# Designing a minibinder against a DUF4097 domain-containing protein

The target sequence comes from a DUF4097 domain-containing protein of Cystobacterineae: MHLVVKVPRGSELEVSAVGAPVKVTGVTGSMEVSTVNGDVSLLGSRGRLEVTTVGGSVELRPDDIDNTEVSTVSGNVKLKLPRDAGARVEFSSVGGRFNGGGGSMGSIERRYGDGEHPVEISTVNGSLDLQSDSAMN

The starting design is an 87-residue minibinder: AEVEVEINALVRIRFSGPGGGRFEFYAFRDERKDSLSLTLRENPDPELDPRYKRFILEMLRDEFEKYRGSEAVRRIFERFMRRFMRS

Computed backbone of the complex, before any changes:
């Protein structure tokens, strides 16, 4: 069954789902999304994001970056940073790769803009694909 | 703004707008009874309805077994349980 729920743009949103892919478009308030066996797609966000999955992949395409935390067991994470984002991205994984690089038991950190917003992405076996127009070393 | 879901078991959507009202949309599909429940509530209780707790724990146990119990998996599982069982 396919379901569409319309909410005010400025909503603070919490979604919990089992066996259900979740797509959220245009919510500018904070969002917490938790899934089991469901992919998560958060598009056009502007607020704080917290995403936890067990077996689902996560796609984040914020219009503005804010504090972000993603935790997965086996899901891959795609993050597209908006132009001129200020973020400090930290990726931690047991068996996953950052942008196709070698596996690592440690964490990898990349700073974008002024690094104002921490973006923490933790996986067990999932990889991070991070895209940005304004990457900085 | 839109929340799009495909309901196979359980979905809980909670939101509050700039005016501060809190709402909960709850959808539960019970395949054993071939039934679908849809509920919309204003000012819902913060805790998960206990009727669904056992079903959720059974679903999570099956998924957890796939990934072996490492410390990283345990922390993700605990975070998921905290969020899923109360807001």
């Amino acid at each position: 069954m396919h379901l569409v729920v319309k909410v005010p743009r400025g909503s603070e949103l919490e979604v919990s789902a089992v066996g259900a892919p979740v797509k959220v478009t245009g919510v500018t308030g904070s969002m917490e999304v938790s899934t089991v066996n469901g992919d998560v797609s958060l598009l056009g966000s502007r607020g704080r994001l917290e995403v936890t999955t067990v077996g689902g992949s996560v796609e984040l395409r914020p219009d503005d970056i804010d504090n972000t935390e993603v935790s997965t067991v086996s899901g891959n994470v795609k993050l597209k940073l908006p132009r001129d984002a200020g973020a400090r991205v930290e990726f931690s994984s047991v068996g996953g790769r950052f942008n196709g690089g070698g596996g690592s038991m440690g964490s990898i950190e990349r700073r974008y803009g002024d690094g104002e917003h921490p973006v923490e992405i933790s996986t067990v076996n999932g990889s991070l694909d991070l895209q940005s127009d304004s990457a900085m070393n | 703004a839109e929340v799009e879901v495909e309901i196979n078991a359980l979905v809980r959507i909670r939101f509050s707008g700039p005016g501060g009202g809190r709402f909960e949309f709850y959808a539960f599909r019970d395949e054993r009874k071939d039934s679908l429940s849809l509920t919309l509530r204003e000012n819902p209780d913060p805790e998960l309805d206990p009727r669904y707790k056992r079903f959720i724990l059974e679903m999570l146990r099956d998924e957890f077994e796939k990934y072996r119990g490492s410390e990283a998996v345990r922390r993700i599982f605990e975070r998921f349980m905290r969020r899923f069982m109360r807001s």

The site consists mostly of β-strands and is rich in valine. The binder's first two strands pair with target strands through backbone hydrogen bonds, while its two helices cover valines, serines and threonines near target Glu50 and Glu69.

All structures and binding effects here are computed, not measured. Every mutation is in the binder, and target residues are identified as such.

## 1. Phe25→Lys + Phe80→Tyr

Phe25, in strand 3, touches target Leu3; Phe80, in helix 2, covers target Ser34, Thr35 and Val36. Will the target be bound less tightly after these mutations?

Yes, less tightly, the prediction says, so the starting design stays. The variant cannot be placed reliably on the target, leaving its contacts unknown. Adding polar groups beside nonpolar residues may be costly at either position.

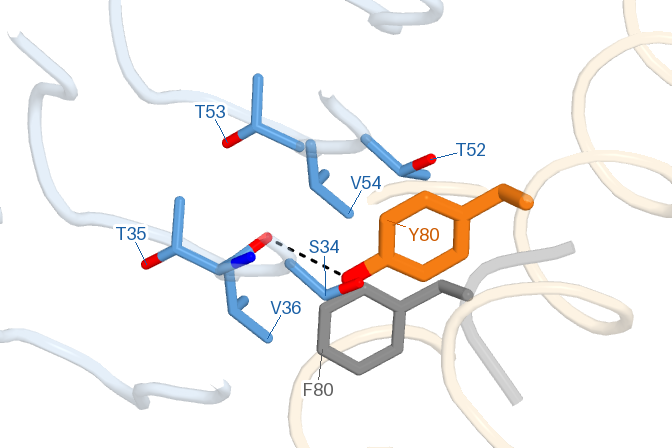
Phe80→Tyr near target Ser34, Val36 and Thr52, with the old side chain gray, the new one orange and target residues blue. Only one of the repeated predictions is pictured each time, with dashes for its possible hydrogen bonds; the text counts only contacts that most of the models share.

## 2. Ala1→Val + Glu63→Asp

Ala1 opens strand 1, pairing with target Val7 and touching target Arg9, Gly26 and Val27. Glu63, in helix 1, grazes target Val36, Asn37 and Val54. Is this variant a worse binder than the starting design?

No, it is predicted to bind about the same, and is set aside. Its modelled position is too uncertain to show what either new side chain does.

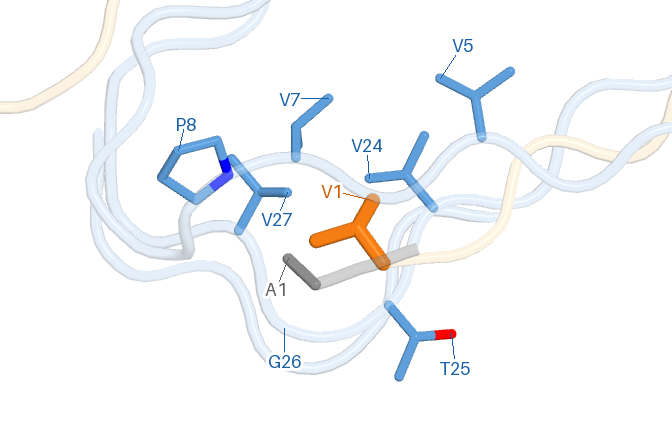
Ala1→Val beside target Val7, Gly26 and Val27.

## 3. Ala9→Lys + Ser16→Arg

In strand 2, Ala9 touches target Val18 and Ser16 pairs with the backbone of target Glu12. Do these mutations leave binding better or worse?

Far better, by prediction, and both are kept. Lys9 still touches target Val18, while Arg16 keeps the backbone bond and now lies against target Glu12. Added positive charge plausibly suits this acidic strand, although neither residue forms a salt bridge and their contributions cannot be separated.

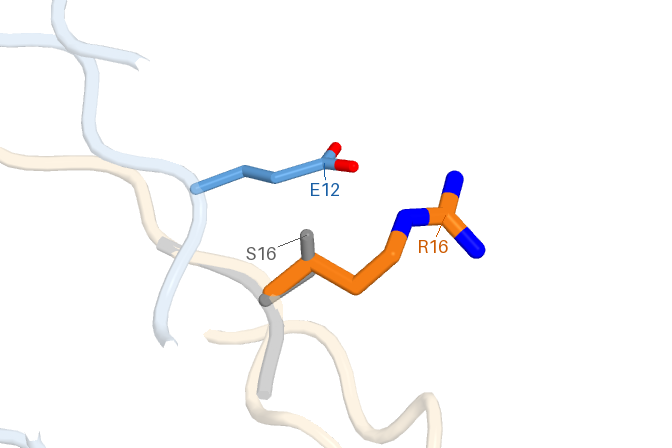
Ser16→Arg beside target Glu12.

## 4. Phe15→Trp + Phe80→Val

Phe15, in strand 2, sits among target Val7, Pro8, Ser11 and Leu13. Phe80 covers target Ser16 and Ser34 through Val36. Does this pair raise, lower or preserve binding?

It preserves predicted binding and is not adopted. Trp15 trades target Pro8 for target Val5, and Val80 touches only target Thr52. Either both changes are tolerated or their effects cancel.

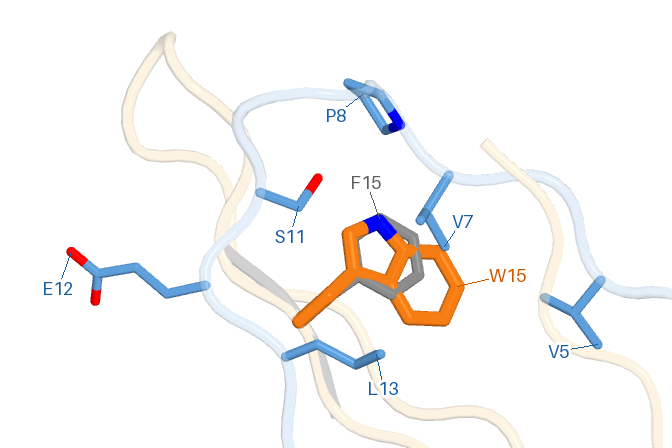
Phe15→Trp among target Val5, Val7, Pro8, Ser11 and Leu13.

## 5. Ala1→Gly + Phe77→Leu

Ala1 rests against target Val7, Arg9, Gly26 and Val27, whereas Phe77, in helix 2, makes no lasting target contact. Will this variant hold the target less tightly?

No, it is expected to hold more tightly, and becomes the best design so far. Gly1 retains only the backbone bond to target Val7, and Leu77 reaches target Val54. That new hydrophobic contact is a plausible source of the gain, though glycine may also contribute.

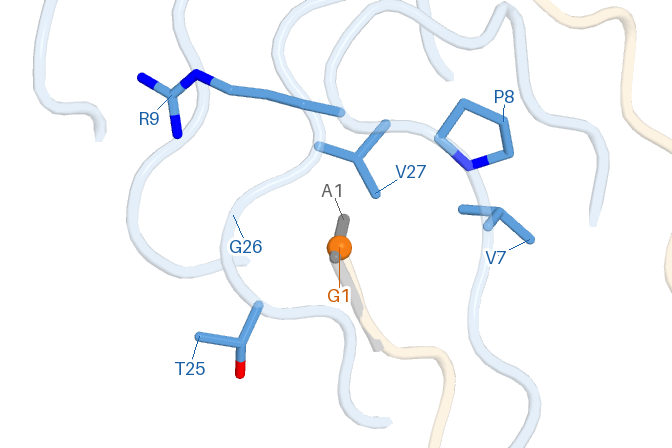
Ala1→Gly near target Val7, Arg9, Gly26 and Val27.

## 6. Val3→Phe + Phe64→Tyr

Val3, in strand 1, pairs with target Val5 and touches target Leu13 and Val24. Phe64, in helix 1, leans on target Val36. Is this a worse binder than the best design so far?

Yes, it is predicted to bind far worse, and is dropped. Phe3 keeps its backbone bond but now touches target Val5, Val7 and Val24, while Tyr64 has no stable target contact. A ring may crowd the paired strands, and a hydroxyl may fit poorly beside valine.

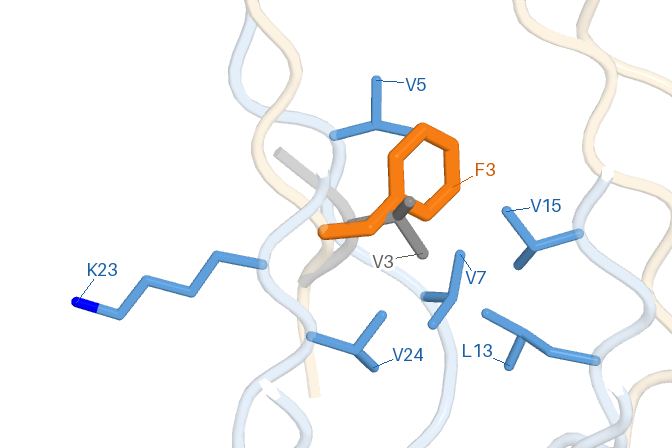
Val3→Phe among target Val5, Val7, Leu13 and Val24.

## 7. Leu36→Val + Phe64→Tyr

Leu36, in strand 4, touches target Met1, and Phe64 rests on target Val36. Is binding better or worse with these mutations?

Far worse in the prediction, so neither is kept. Binder Val36 still reaches target Met1, but Tyr64 again loses contact. Two large setbacks sharing Phe64→Tyr suggest that the hydroxyl is unwelcome, although that mutation is never tested alone.

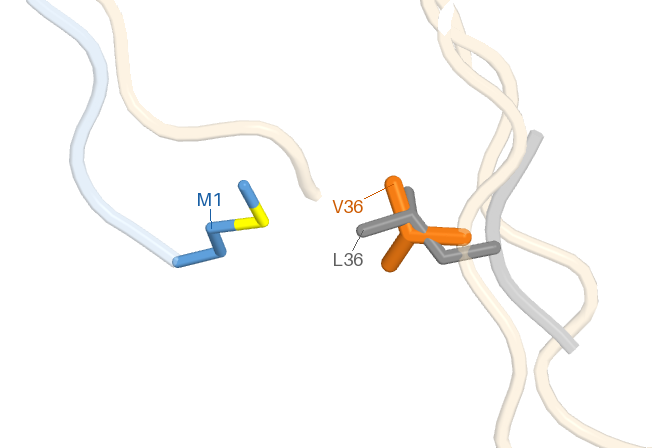
Leu36→Val beside target Met1.

## 8. Ile7→Asn + Phe80→Leu

Ile7, in the loop after strand 1, shares a backbone bond with target Met1 and touches target Met1 and Leu3. Phe80 still covers target Ser16 and Ser34 through Val36. Is binding raised, lowered or preserved?

Predicted binding is raised, and both mutations carry forward. Asn7 adds a hydrogen bond to the backbone of target Met1, and Leu80 settles on target Ser34 and Thr52. Binder Arg14 also gains a salt bridge with target Glu14. The added polar bonds may help, as may leucine's fit over small side chains.

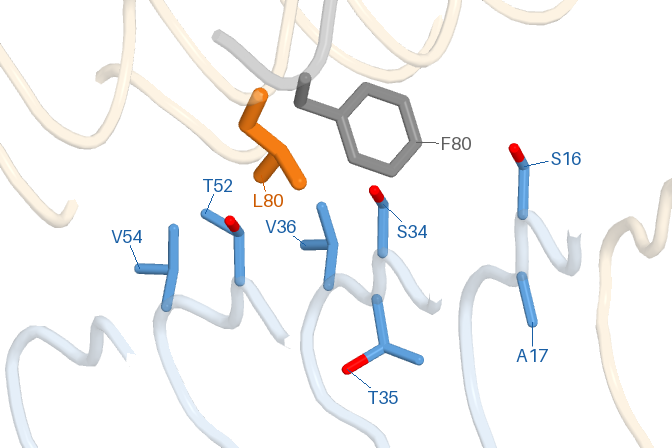
Phe80→Leu near target Ser16, Ser34, Val36 and Thr52.

## 9. Arg12→Gln + Tyr67→Val

Arg12, in strand 2, pairs with target Ser16; Tyr67, in helix 1, touches target Val54. Will the target be bound less tightly afterward?

Yes, far less tightly as modelled, and the variant is discarded. Both new residues keep those contacts, so they do not explain the drop. Elsewhere, Arg14 loses its salt bridge to target Glu14 and Asn8 its hydrogen bond to target Ala20. Reduced positive charge along the acidic strand is one possible cause.

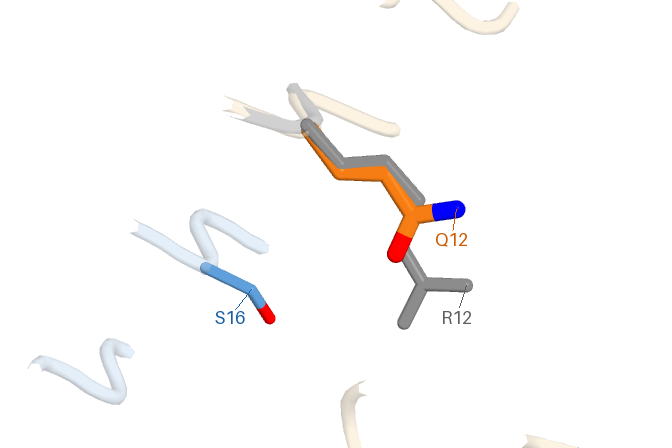
Arg12→Gln beside target Ser16.

## 10. Ile13→Val + Phe15→Tyr

In strand 2, Ile13 touches target Val5 and Val15, and Phe15 touches target Val7, Pro8, Ser11 and Leu13. Does this pair make a worse binder?

No, computed binding is about the same, and the best design so far stands. The shorter Val13 loses target Val5, while Tyr15 keeps the ring's contacts. Together with variant 4, this suggests that position 15 accepts different aromatic residues.

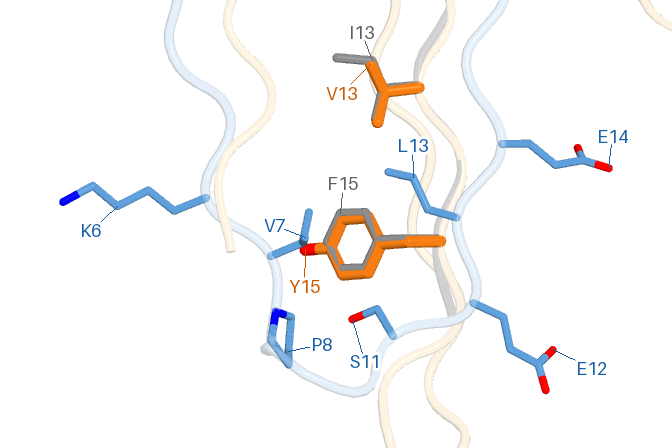
Ile13→Val + Phe15→Tyr near target Val7, Pro8, Ser11 and Leu13.

## 11. Leu10→Ala + Leu36→Tyr

Leu10, in strand 2, pairs with the backbone of target Val18, and Leu36 touches target Met1. Does this variant bind better or worse than the best design so far?

Worse, by prediction, and it is left behind. Both contacts survive, but binder Val5 loses target Leu3 and Val22, and Asn7 loses its extra hydrogen bond. Leucine at position 10 may support nearby packing that alanine cannot, though tyrosine could share responsibility.

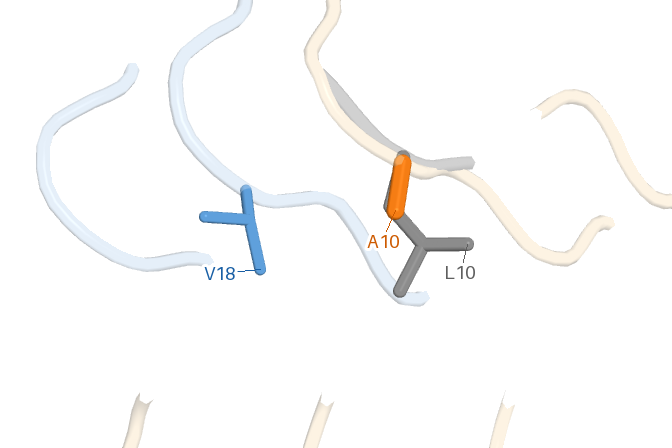
Leu10→Ala beside target Val18.

## 12. Glu2→Ala + Arg16→Tyr

Glu2, in strand 1, pairs with target Thr25 and lies against target Val4 and Lys6. Arg16 pairs with target Glu12. Do these mutations raise, lower or preserve binding?

They lower predicted binding and are not kept. The backbone bonds persist and Tyr16 rests on target Glu12, but Ala2 loses the side-chain contacts. Each mutation removes a charge near an opposite one on the target, which probably weakens the attraction.

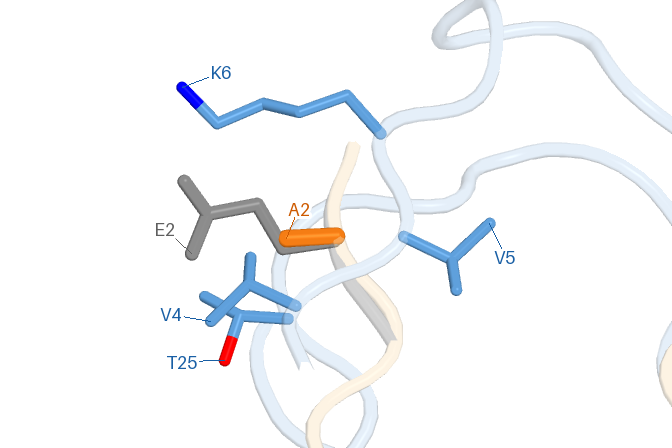
Glu2→Ala near target Val4, Lys6 and Thr25.

## 13. Asn8→Pro + Met59→Asn

Asn8, in the loop before strand 2, touches target Ala20 and hydrogen-bonds to its backbone. Met59, in helix 1, touches target Val18. Will these mutations loosen the hold on the target?

No, the predicted hold is tighter, and both are kept. Pro8 meets target Leu3, while Asn59 makes no lasting contact. In strand 1, Glu2 regains a salt bridge with target Lys6, and Glu4 and Glu6 pick up target His2 and Pro21, although binder Val5 loses packing. Proline may stiffen the loop in a useful shape, but its effect is not isolated.

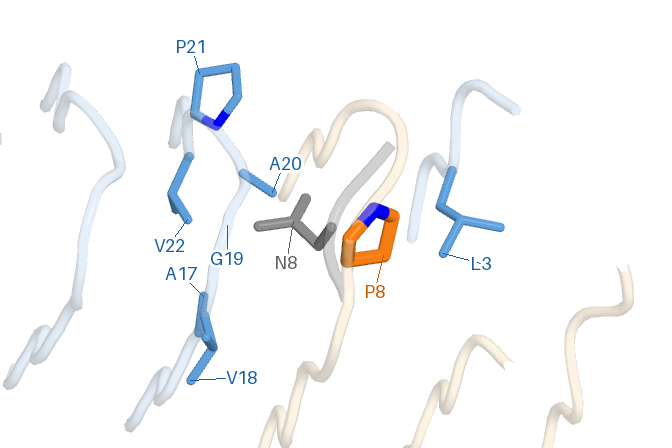
Asn8→Pro near target Leu3, Gly19, Ala20 and Pro21.

## 14. Arg12→Asn + Arg14→Ile

Along strand 2, Arg12 pairs with target Ser16, and Arg14 makes both a backbone bond and a salt bridge with target Glu14. Is the resulting binder worse?

Yes, its computed binding is far worse, so the arginines stay. Asn12 and Ile14 maintain the backbone bonds, but the salt bridge disappears. As in variant 9, the likely lesson is that this strand benefits from complementary charge as well as backbone pairing.

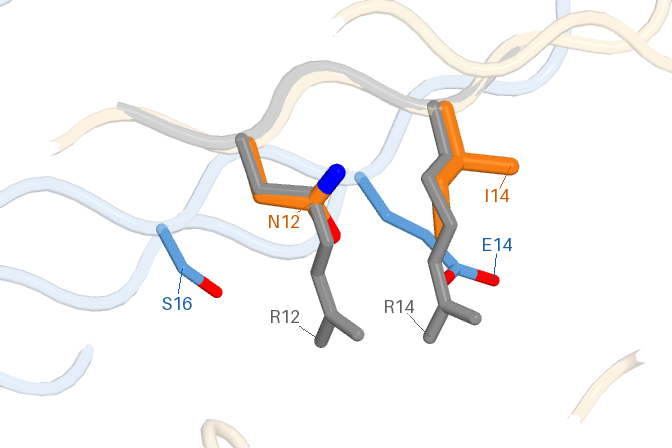
Arg12→Asn + Arg14→Ile beside target Glu14 and Ser16.

## 15. Asn7→Gln + Arg79→Leu

Asn7 touches and hydrogen-bonds to target Met1. Arg79, in helix 2, forms a salt bridge with target Glu69 and a hydrogen bond with target Ser71. Does binding end up better or worse?

Neither; predicted binding looks about equal, and the variant is not adopted. Gln7 stays against target Met1 without the extra hydrogen bond, and Leu79 exchanges the polar bonds for contact with target Thr52. The new packing may compensate, or those bonds may contribute little.

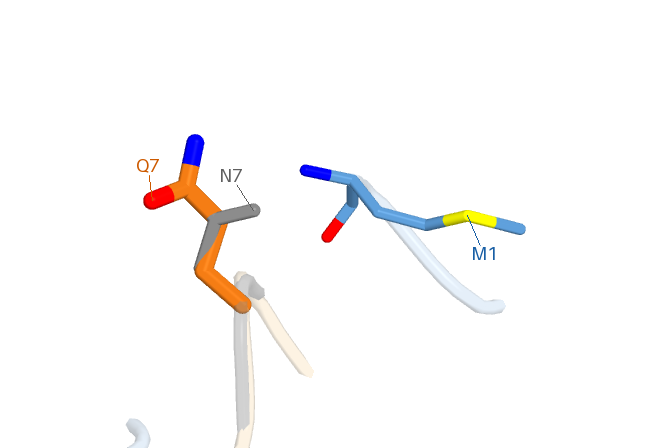
Asn7→Gln beside target Met1.

## 16. Leu36→Tyr + Tyr52→Phe

Leu36 now touches target Met1 and Leu3, while Tyr52, in helix 1, only brushes target Ser16. Does this pair raise, lower or preserve binding?

It raises predicted binding and is kept. Tyr36 touches only target Met1, Phe52 settles against target Ser16, and Arg12 gains a hydrogen bond to that serine. Since Tyr36 also appears in the poorer variant 11, removing the hydroxyl at position 52 may be the useful change, though the backgrounds differ.

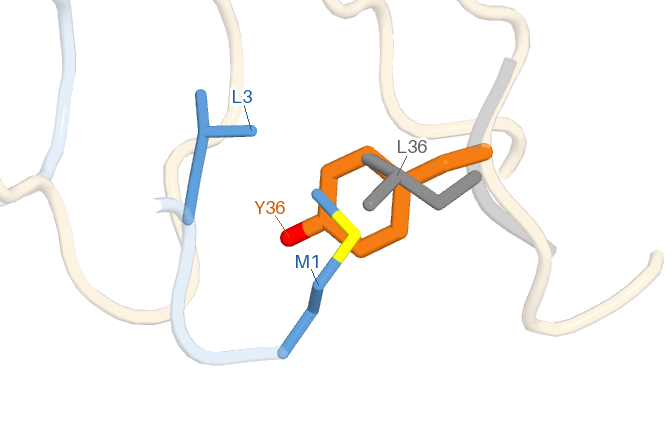
Leu36→Tyr beside target Met1 and Leu3.

## The resulting design

Variant 16 is the best overall and is predicted to bind far better than the start, with a confidently modelled interface. It carries Ala1→Gly + Ile7→Asn + Asn8→Pro + Ala9→Lys + Ser16→Arg + Leu36→Tyr + Tyr52→Phe + Met59→Asn + Phe77→Leu + Phe80→Leu.

Its sequence is: GEVEVENPKLVRIRFRGPGGGRFEFYAFRDERKDSYSLTLRENPDPELDPRFKRFILENLRDEFEKYRGSEAVRRILERLMRRFMRS

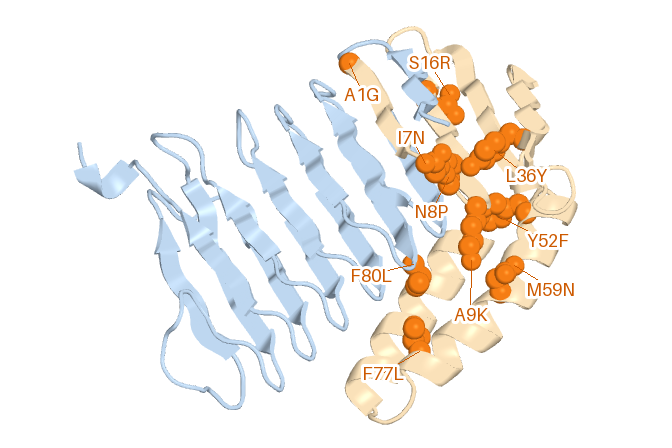
The final complex, with the target pale blue, the binder pale orange and side chains that differ from the start as orange spheres.

## What this target wants

The predictions favor a binder that pairs two strands with the target and matches its charges. In strand 2, that means Lys9 against target Val18 and arginines at 12, 14 and 16 near target Glu12 and Glu14, along with Leu10 and an aromatic residue at 15. In strand 1, they favor acidic Glu2 near target Lys6 and compact Val3, followed by a loop with an amide at 7 and proline at 8.

On the helices, the favored designs have nonpolar side chains: phenylalanine at 52 and 64, and leucine at 77 and 80 near target Val54. Tyr67 covers target valines and Arg83 bridges to target Glu32 and Glu50, while Arg79 appears replaceable.

Because the mutations come in pairs, each individual preference is an inference. The predictions weigh most heavily against stripping positive charge from strand 2 or adding a hydroxyl at 64, and less conclusively against bulk at 3, lysine at 25, tyrosine at 80, or smaller side chains at 10 and 67.